# Shaping a minibinder against citrate lyase holo-[acyl-carrier protein] synthase

The target is citrate lyase holo-[acyl-carrier protein] synthase from Xanthomonas oryzae, possibly a single domain of it. Its site spans helices, loops and strands, mixing small nonpolar side chains with charged ones. Every structure and binding verdict here comes from computation, not measurement.

Target: MRSGELSPAQKVCEFRDQIADARASLLAGSRMTVLQLGVNVPGFPKDRAAASRAFAAGLKAVQGMALPVRPARQFVGDSGLAALFVCDAPPVDVKRAAVGLEEASLVGRTWDIDVYGPDGRTVARADLRIGPRECFVCNGVAKRCAATRAHDLATVAARFDALAMSEPAS

Starting binder, 83 residues: QFDVDVDDPDFKLAVEDVQEKLEEIEGGSPEDQIEAILEMQQQLVEFHDFSDDNDEIYKGVRQIVNALAPLITAINLFRLLFF

The two are predicted to dock like this:
Amino acid sequence: MRSGELSPAQKVCEFRDQIADARASLLAGSRMTVLQLGVNVPGFPKDRAAASRAFAAGLKAVQGMALPVRPARQFVGDSGLAALFVCDAPPVDVKRAAVGLEEASLVGRTWDIDVYGPDGRTVARADLRIGPRECFVCNGVAKRCAATRAHDLATVAARFDALAMSEPAS
Amino acid sequence: QFDVDVDDPDFKLAVEDVQEKLEEIEGGSPEDQIEAILEMQQQLVEFHDFSDDNDEIYKGVRQIVNALAPLITAINLFRLLFF
Repeated sequence: MRSGELSPAQKVCEFRDQIADARASLLAGSRMTVLQLGVNVPGFPKDRAAASRAFAAGLKAVQGMALPVRPARQFVGDSGLAALFVCDAPPVDVKRAAVGLEEASLVGRTWDIDVYGPDGRTVARADLRIGPRECFVCNGVAKRCAATRAHDLATVAARFDALAMSEPAS
Repeated sequence: QFDVDVDDPDFKLAVEDVQEKLEEIEGGSPEDQIEAILEMQQQLVEFHDFSDDNDEIYKGVRQIVNALAPLITAINLFRLLFF
């Protein structure tokens, strides 16, 4: 890596900064709930074919919700795949529906659907007494497995790809 | 050692892992050190993927990823002098 160039992880952080800025603008402008669809892609680049398929399925799933969601922004590149939607509904109702989408299909396990109220605060799964996201590889907690590097990258990526290529819910 | 105050037990585990790994690689080749630091940065951004909540974890991850970047630069400079 050359001096002055950003590492892949730094590029991901800049990508996330752009999303955070756009999200803040939507919240200030709309005073509505903001839904953020992402895909938890292991490794880099994050826009490979399986990930892009999972993202497209996620966009369709969110747009098909029985809530008044409207697309606002998309961010697509090697550093990530993300979309922002606005929804005129209580954040708790939107989060409950979002978790329902994540749990309805195998491909849904690849999505990371975050929900922000007009106050800028996220609604967590724990706020709804819903369990944490499961690891792609084992039956443990995904966050803990990532924090401790419980599984090697190749194993995680293979499981992600299998989930990403599975059929969406009918 | 990183000065990041995030009240999240899994974040603390991730930081401890980075600190332990940095100590492990002190005696390694420049190539192995750079690879390990890039892997530490990648681990942190992927840890954030599964943290569905908050600005503190996001900011903490970004701070550590950016704090690790000068080490890569310094190791690359060392390689140029002795390569």

## The helical contact surface

The first design puts glutamate in place of the binder's Asp17, leucine in place of Asp53 and glutamate in place of Val65. On the target, the originals respectively pair with Arg149, graze Thr122 and rest against Ala9, Gln10 and Cys13. The predicted loss is large. No reliable pose emerges, though burying a charge at binder position 65 is a plausible cause.

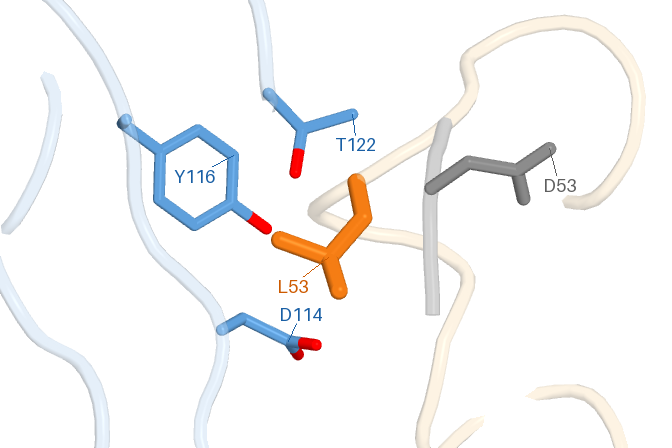
Leucine (orange) in place of Asp53 (gray), overlaid on the earlier pose beside target Asp114, Tyr116 and Thr122 (blue). Each close-up shows one of several predicted models, with close polar atoms joined by dashes; the text counts only contacts that most of the models share.

The start remains the working design. Next come isoleucine in place of Val45, which touches target Ala9, Val12 and Arg16, and proline in place of Glu46, which engages target Pro42, Gly43 and Lys46. This design is predicted to bind far worse. Isoleucine keeps the nonpolar packing, but proline only brushes target Ala146; it probably hurts by removing the Lys46 salt bridge and distorting the binder's second helix.

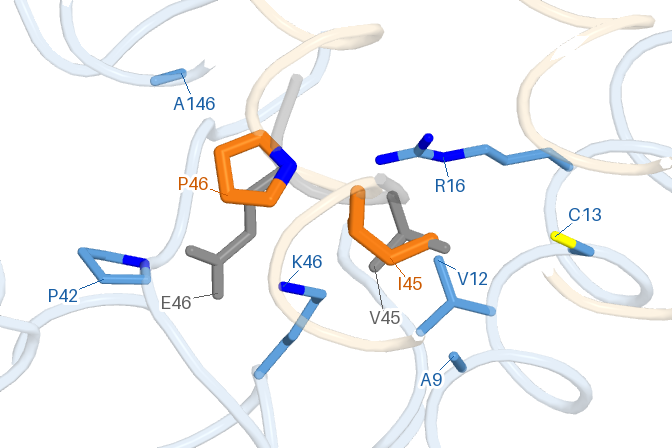
Isoleucine and proline in place of Val45 and Glu46, with target Val12 and Lys46.

In the binder's first helix, leucine in place of Ala14 and serine in place of Asp17 alter residues touching target Ala147 and Arg149. Predicted binding hardly moves. Leucine maintains the packing while serine loses the salt bridge, which therefore looks dispensable.

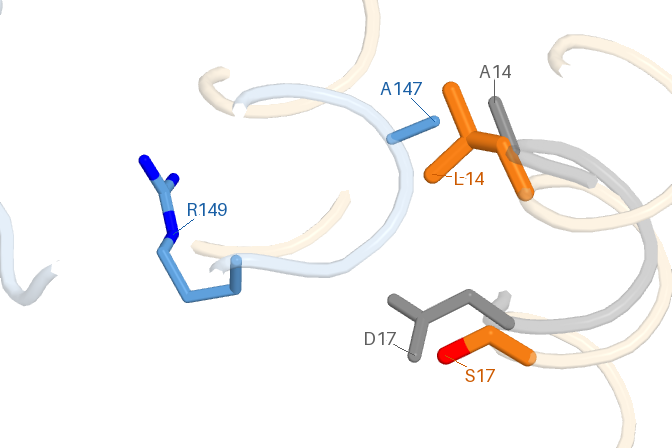
Leucine and serine in place of Ala14 and Asp17, with target Ala147 and Arg149.

Another design has tyrosine in place of His48, arginine in place of Tyr58 and tyrosine in place of Val65. His48 and Tyr58 contact target Arg16, while Val65 covers target Cys13. A large predicted loss follows. Arg58 pairs with target Asp17 but approaches target Arg23, and Tyr65 leaves Cys13 for target Ser7, which binder Gln41 releases. Repulsion and crowding may both contribute.

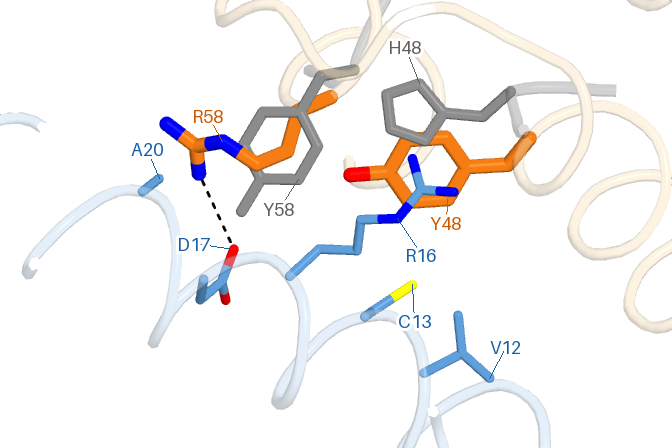
Arginine and tyrosine in place of Tyr58 and His48, with target Arg16 and Asp17.

Leucine in place of Asp17, glutamine in place of Val45 and tyrosine in place of Phe47 change the partners of target Arg149, Val12 and Lys143, respectively. Together they are predicted to destabilize the complex severely. The pose is too uncertain to interpret, but polar glutamine plausibly suits valine's nonpolar patch poorly.

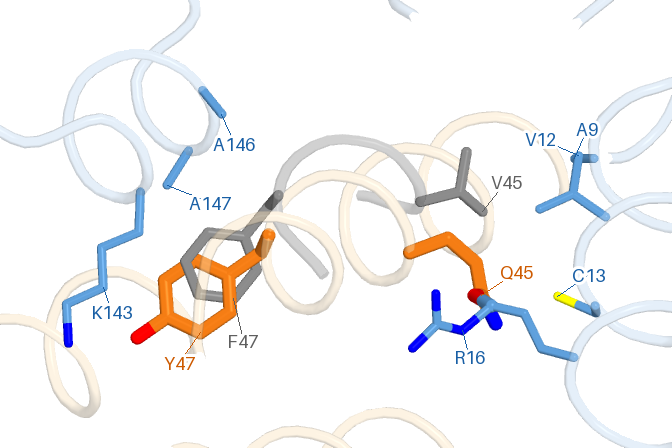
Glutamine and tyrosine in place of Val45 and Phe47, with target Val12 and Lys143.

## The second helix and its neighbors

Still on the starting binder, isoleucine goes in place of both Gln43 and Phe50, and asparagine in place of Tyr58. Gln43 hydrogen-bonds to target Arg149, Phe50 nestles among target Asn40, Phe136, Ala142 and Lys143, and Tyr58 bonds to target Asp17. Predicted binding is much worse. Those hydrogen bonds disappear, and Ile50 misses Asn40 and Phe136. Losing the ring there may matter, although no substitution is isolated.

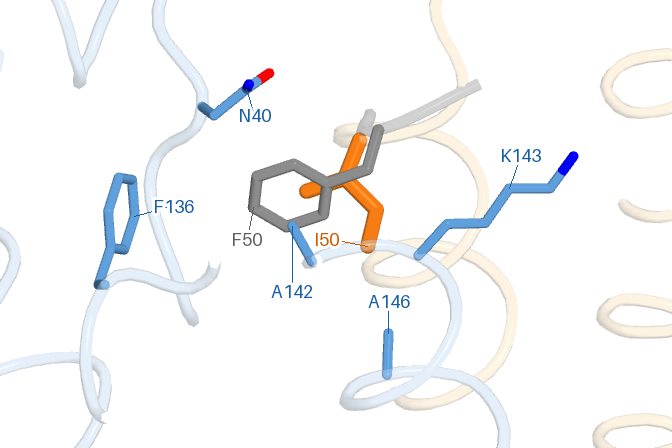
Isoleucine in place of Phe50, with target Asn40, Phe136 and Ala142.

The next design takes aspartate in place of Glu31, which has no lasting target contact, methionine in place of Gln42, which touches target Gly43, and tryptophan in place of Phe50, beside target Phe136. It is predicted to bind better and becomes the working design. Met42 lies against target Pro8, Ala9 and Phe44, while Trp50 retains phenylalanine's partners and adds target Arg133. Fuller packing at either position could explain the gain.

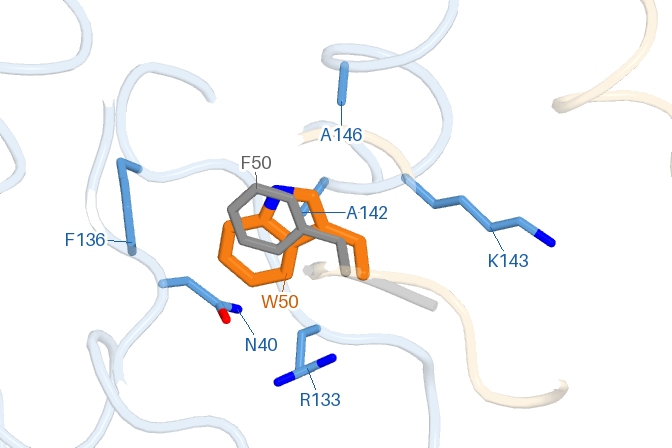
Tryptophan in place of Phe50, with target Asn40, Arg133 and Phe136.

Aspartate in place of Glu46, the partner of target Lys46, now accompanies leucine in place of His48 and glutamate in place of Tyr58, both neighbors of target Arg16. The prediction is essentially unchanged. Asp46 preserves glutamate's contacts, while Leu48 leans on Arg16 and Glu58 forms a salt bridge with it, perhaps offsetting lost hydrogen bonds.

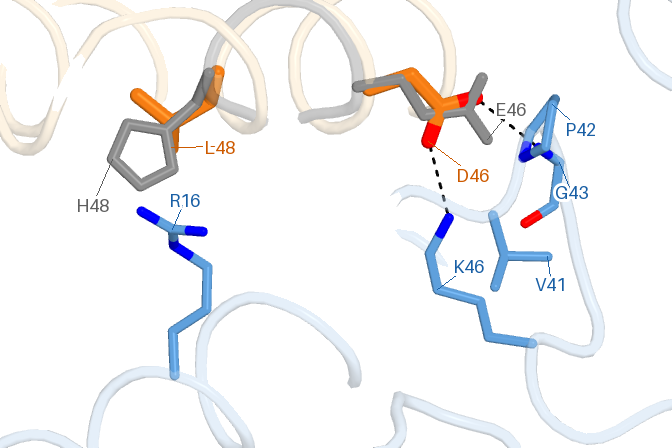
Aspartate and leucine in place of Glu46 and His48, with target Arg16 and Lys46.

Aspartate in place of Glu46 returns opposite target Lys46, this time with tyrosine in place of Trp50, which reaches target Arg133 and Phe136. Predicted binding stays about level. Tyrosine trades those contacts for target Ala146, and the salt bridge survives, suggesting that another aromatic ring and a shorter acid can serve.

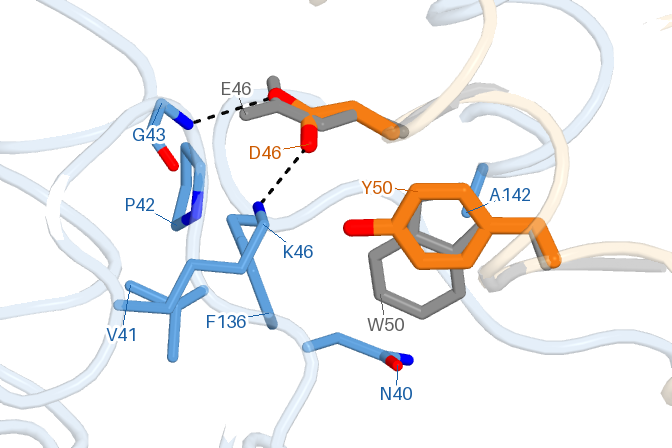
Tyrosine and aspartate in place of Trp50 and Glu46, with target Lys46 and Phe136.

Then come valine in place of Leu13, which skims target Thr148, isoleucine in place of Val45, against target Val12, and glutamate in place of Tyr58, bonded to target Asp17. There is no clear predicted gain or loss. Val13 meets Thr148 and Ile45 keeps valine's contacts, pointing again to proline in the earlier pair. Glu58 approaches the like-charged Asp17 without evident net cost.

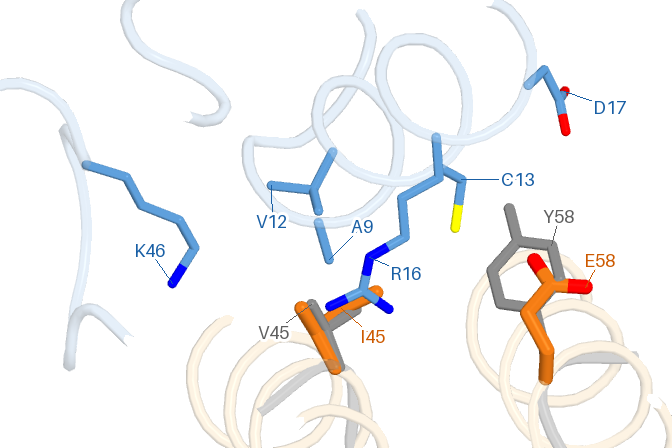
Isoleucine and glutamate in place of Val45 and Tyr58, with target Val12 and Asp17.

Glutamine in place of Leu38, which grazes target Ser7 and Pro8, is paired with leucine in place of Met40, which lacks a steady target partner. Modelled binding is much the same. Gln38 settles against Pro8 and Leu40 just reaches target Arg149; both seem peripheral.

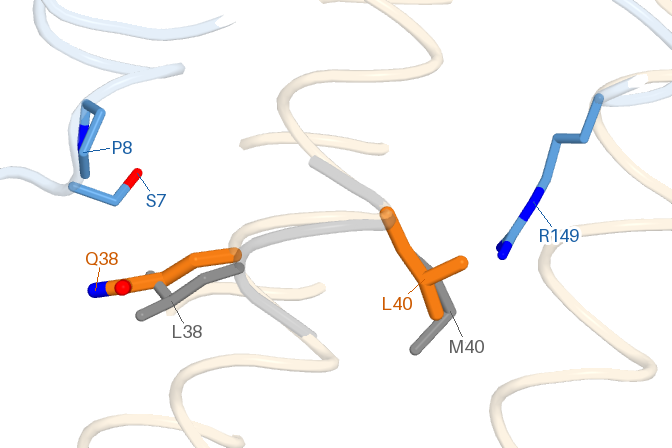
Glutamine and leucine in place of Leu38 and Met40, with target Pro8 and Arg149.

## The second helix and the adjoining loop

None of those neutral substitutions is kept. The working design now receives glycine in place of both Asp49, which pairs with target Arg16, and Asp53, a loop residue without a stable contact. The pair is predicted to stabilize the complex and is carried forward. Gly49's backbone bonds to target Asn40, and Gly53's to target Asp114 and Tyr116, while binder Asp52 gains a salt bridge to target Lys95. Flexibility and reduced negative charge probably let the loop approach the target's strands.

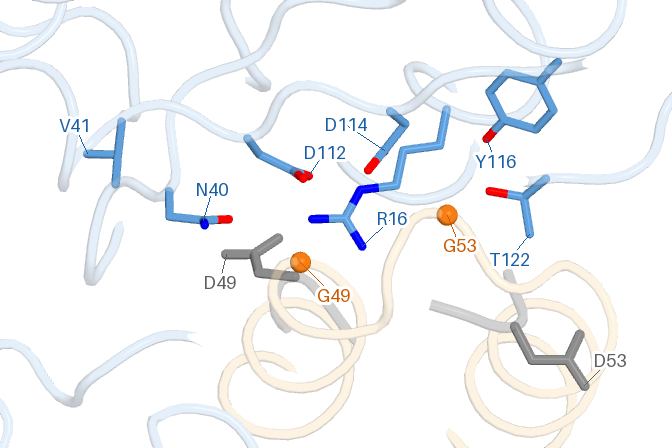
Glycine in place of Asp49 and Asp53, with target Asn40, Asp114 and Tyr116.

On this background, proline in place of Asp8, phenylalanine in place of Met42 and tryptophan in place of Glu46 alter the partners of target Lys143, Phe44 and Lys46, respectively. The result is a steep predicted loss. Both rings pack extensively, but the salt bridges from binder positions 8 and 46 vanish, as does binder Asp10's to Lys143. Added bulk apparently cannot replace charge pairing.

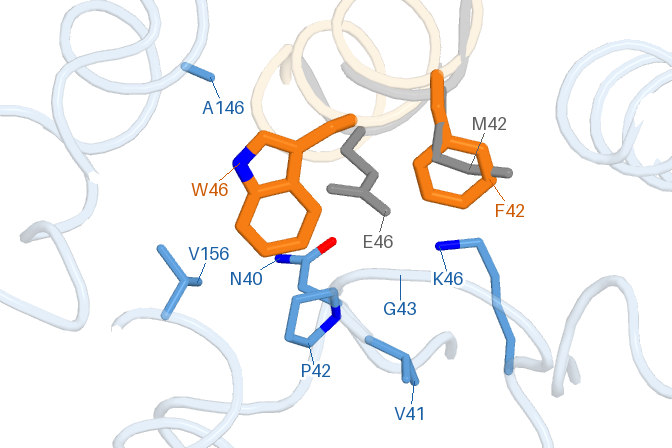
Phenylalanine and tryptophan in place of Met42 and Glu46, with target Pro42 and Lys46.

Leucine in place of Gln43, aspartate in place of Val45 and threonine in place of Trp50 change residues contacting target Arg149, Val12 and Phe136, respectively. This design is predicted to bind far worse. It finds no dependable pose; an acid on a nonpolar patch and a missing aromatic ring are reasonable suspects.

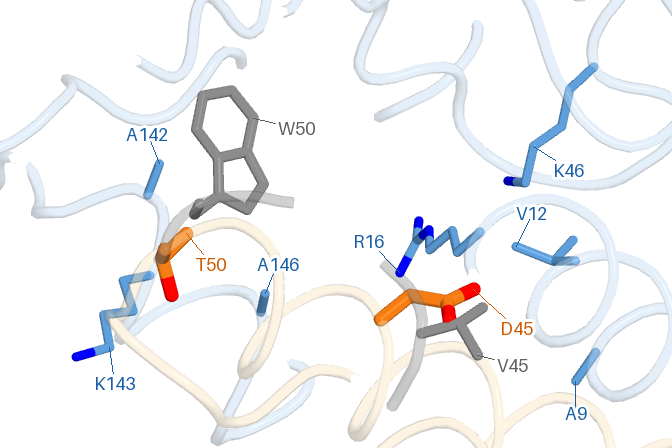
Threonine and aspartate in place of Trp50 and Val45, overlaid on the earlier pose beside target Val12 and Ala142.

Aspartate in place of Glu46, opposite target Lys46, is also combined with asparagine in place of Gly49, whose backbone bonds to target Asn40. Predicted binding holds roughly steady. Asp46 keeps its partners and Asn49 hydrogen-bonds to target Arg16, so glycine seems optional at binder position 49.

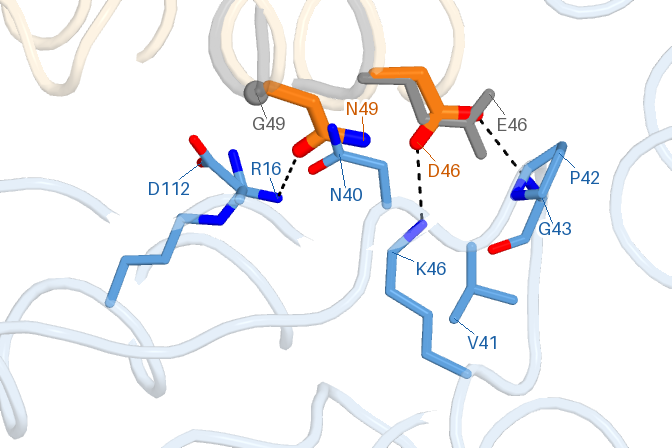
Aspartate and asparagine in place of Glu46 and Gly49, with target Arg16, Asn40 and Lys46.

## The interface as a whole

The best design carries Asp31, Met42, Gly49, Trp50 and Gly53. Its interface is confidently modelled, and it is predicted to bind far better than the start.

Its sequence: QFDVDVDDPDFKLAVEDVQEKLEEIEGGSPDDQIEAILEMQMQLVEFHGWSDGNDEIYKGVRQIVNALAPLITAINLFRLLFF

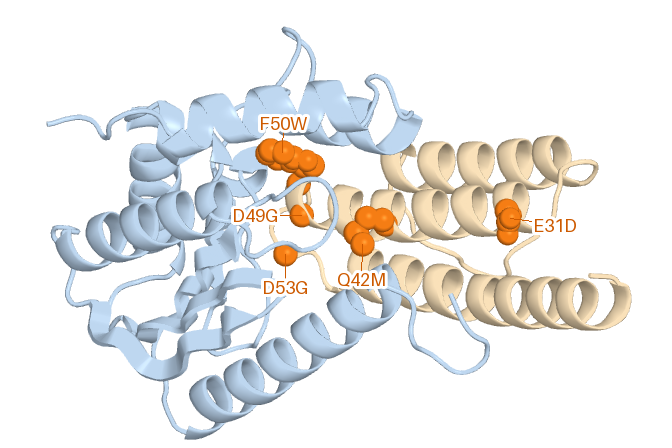
The whole complex, target pale blue and binder pale orange, with substituted side chains as orange spheres.

The predictions favor an interface centered on the binder's second helix: valine or isoleucine at 45 against target Ala9 and Val12, either acid at 46 facing target Lys46, and an aromatic ring at 50 beside target Asn40 and Ala142. They also favor methionine at 42, a small uncharged residue at 49 and glycine at 53, while retaining binder Asp8, Gln43 and Val65. They disfavor polar residues at 45, proline or tryptophan at 46, nonaromatic residues at 50, and charge or bulk at 65. Because the substitutions come in groups, each single-position preference remains an inference.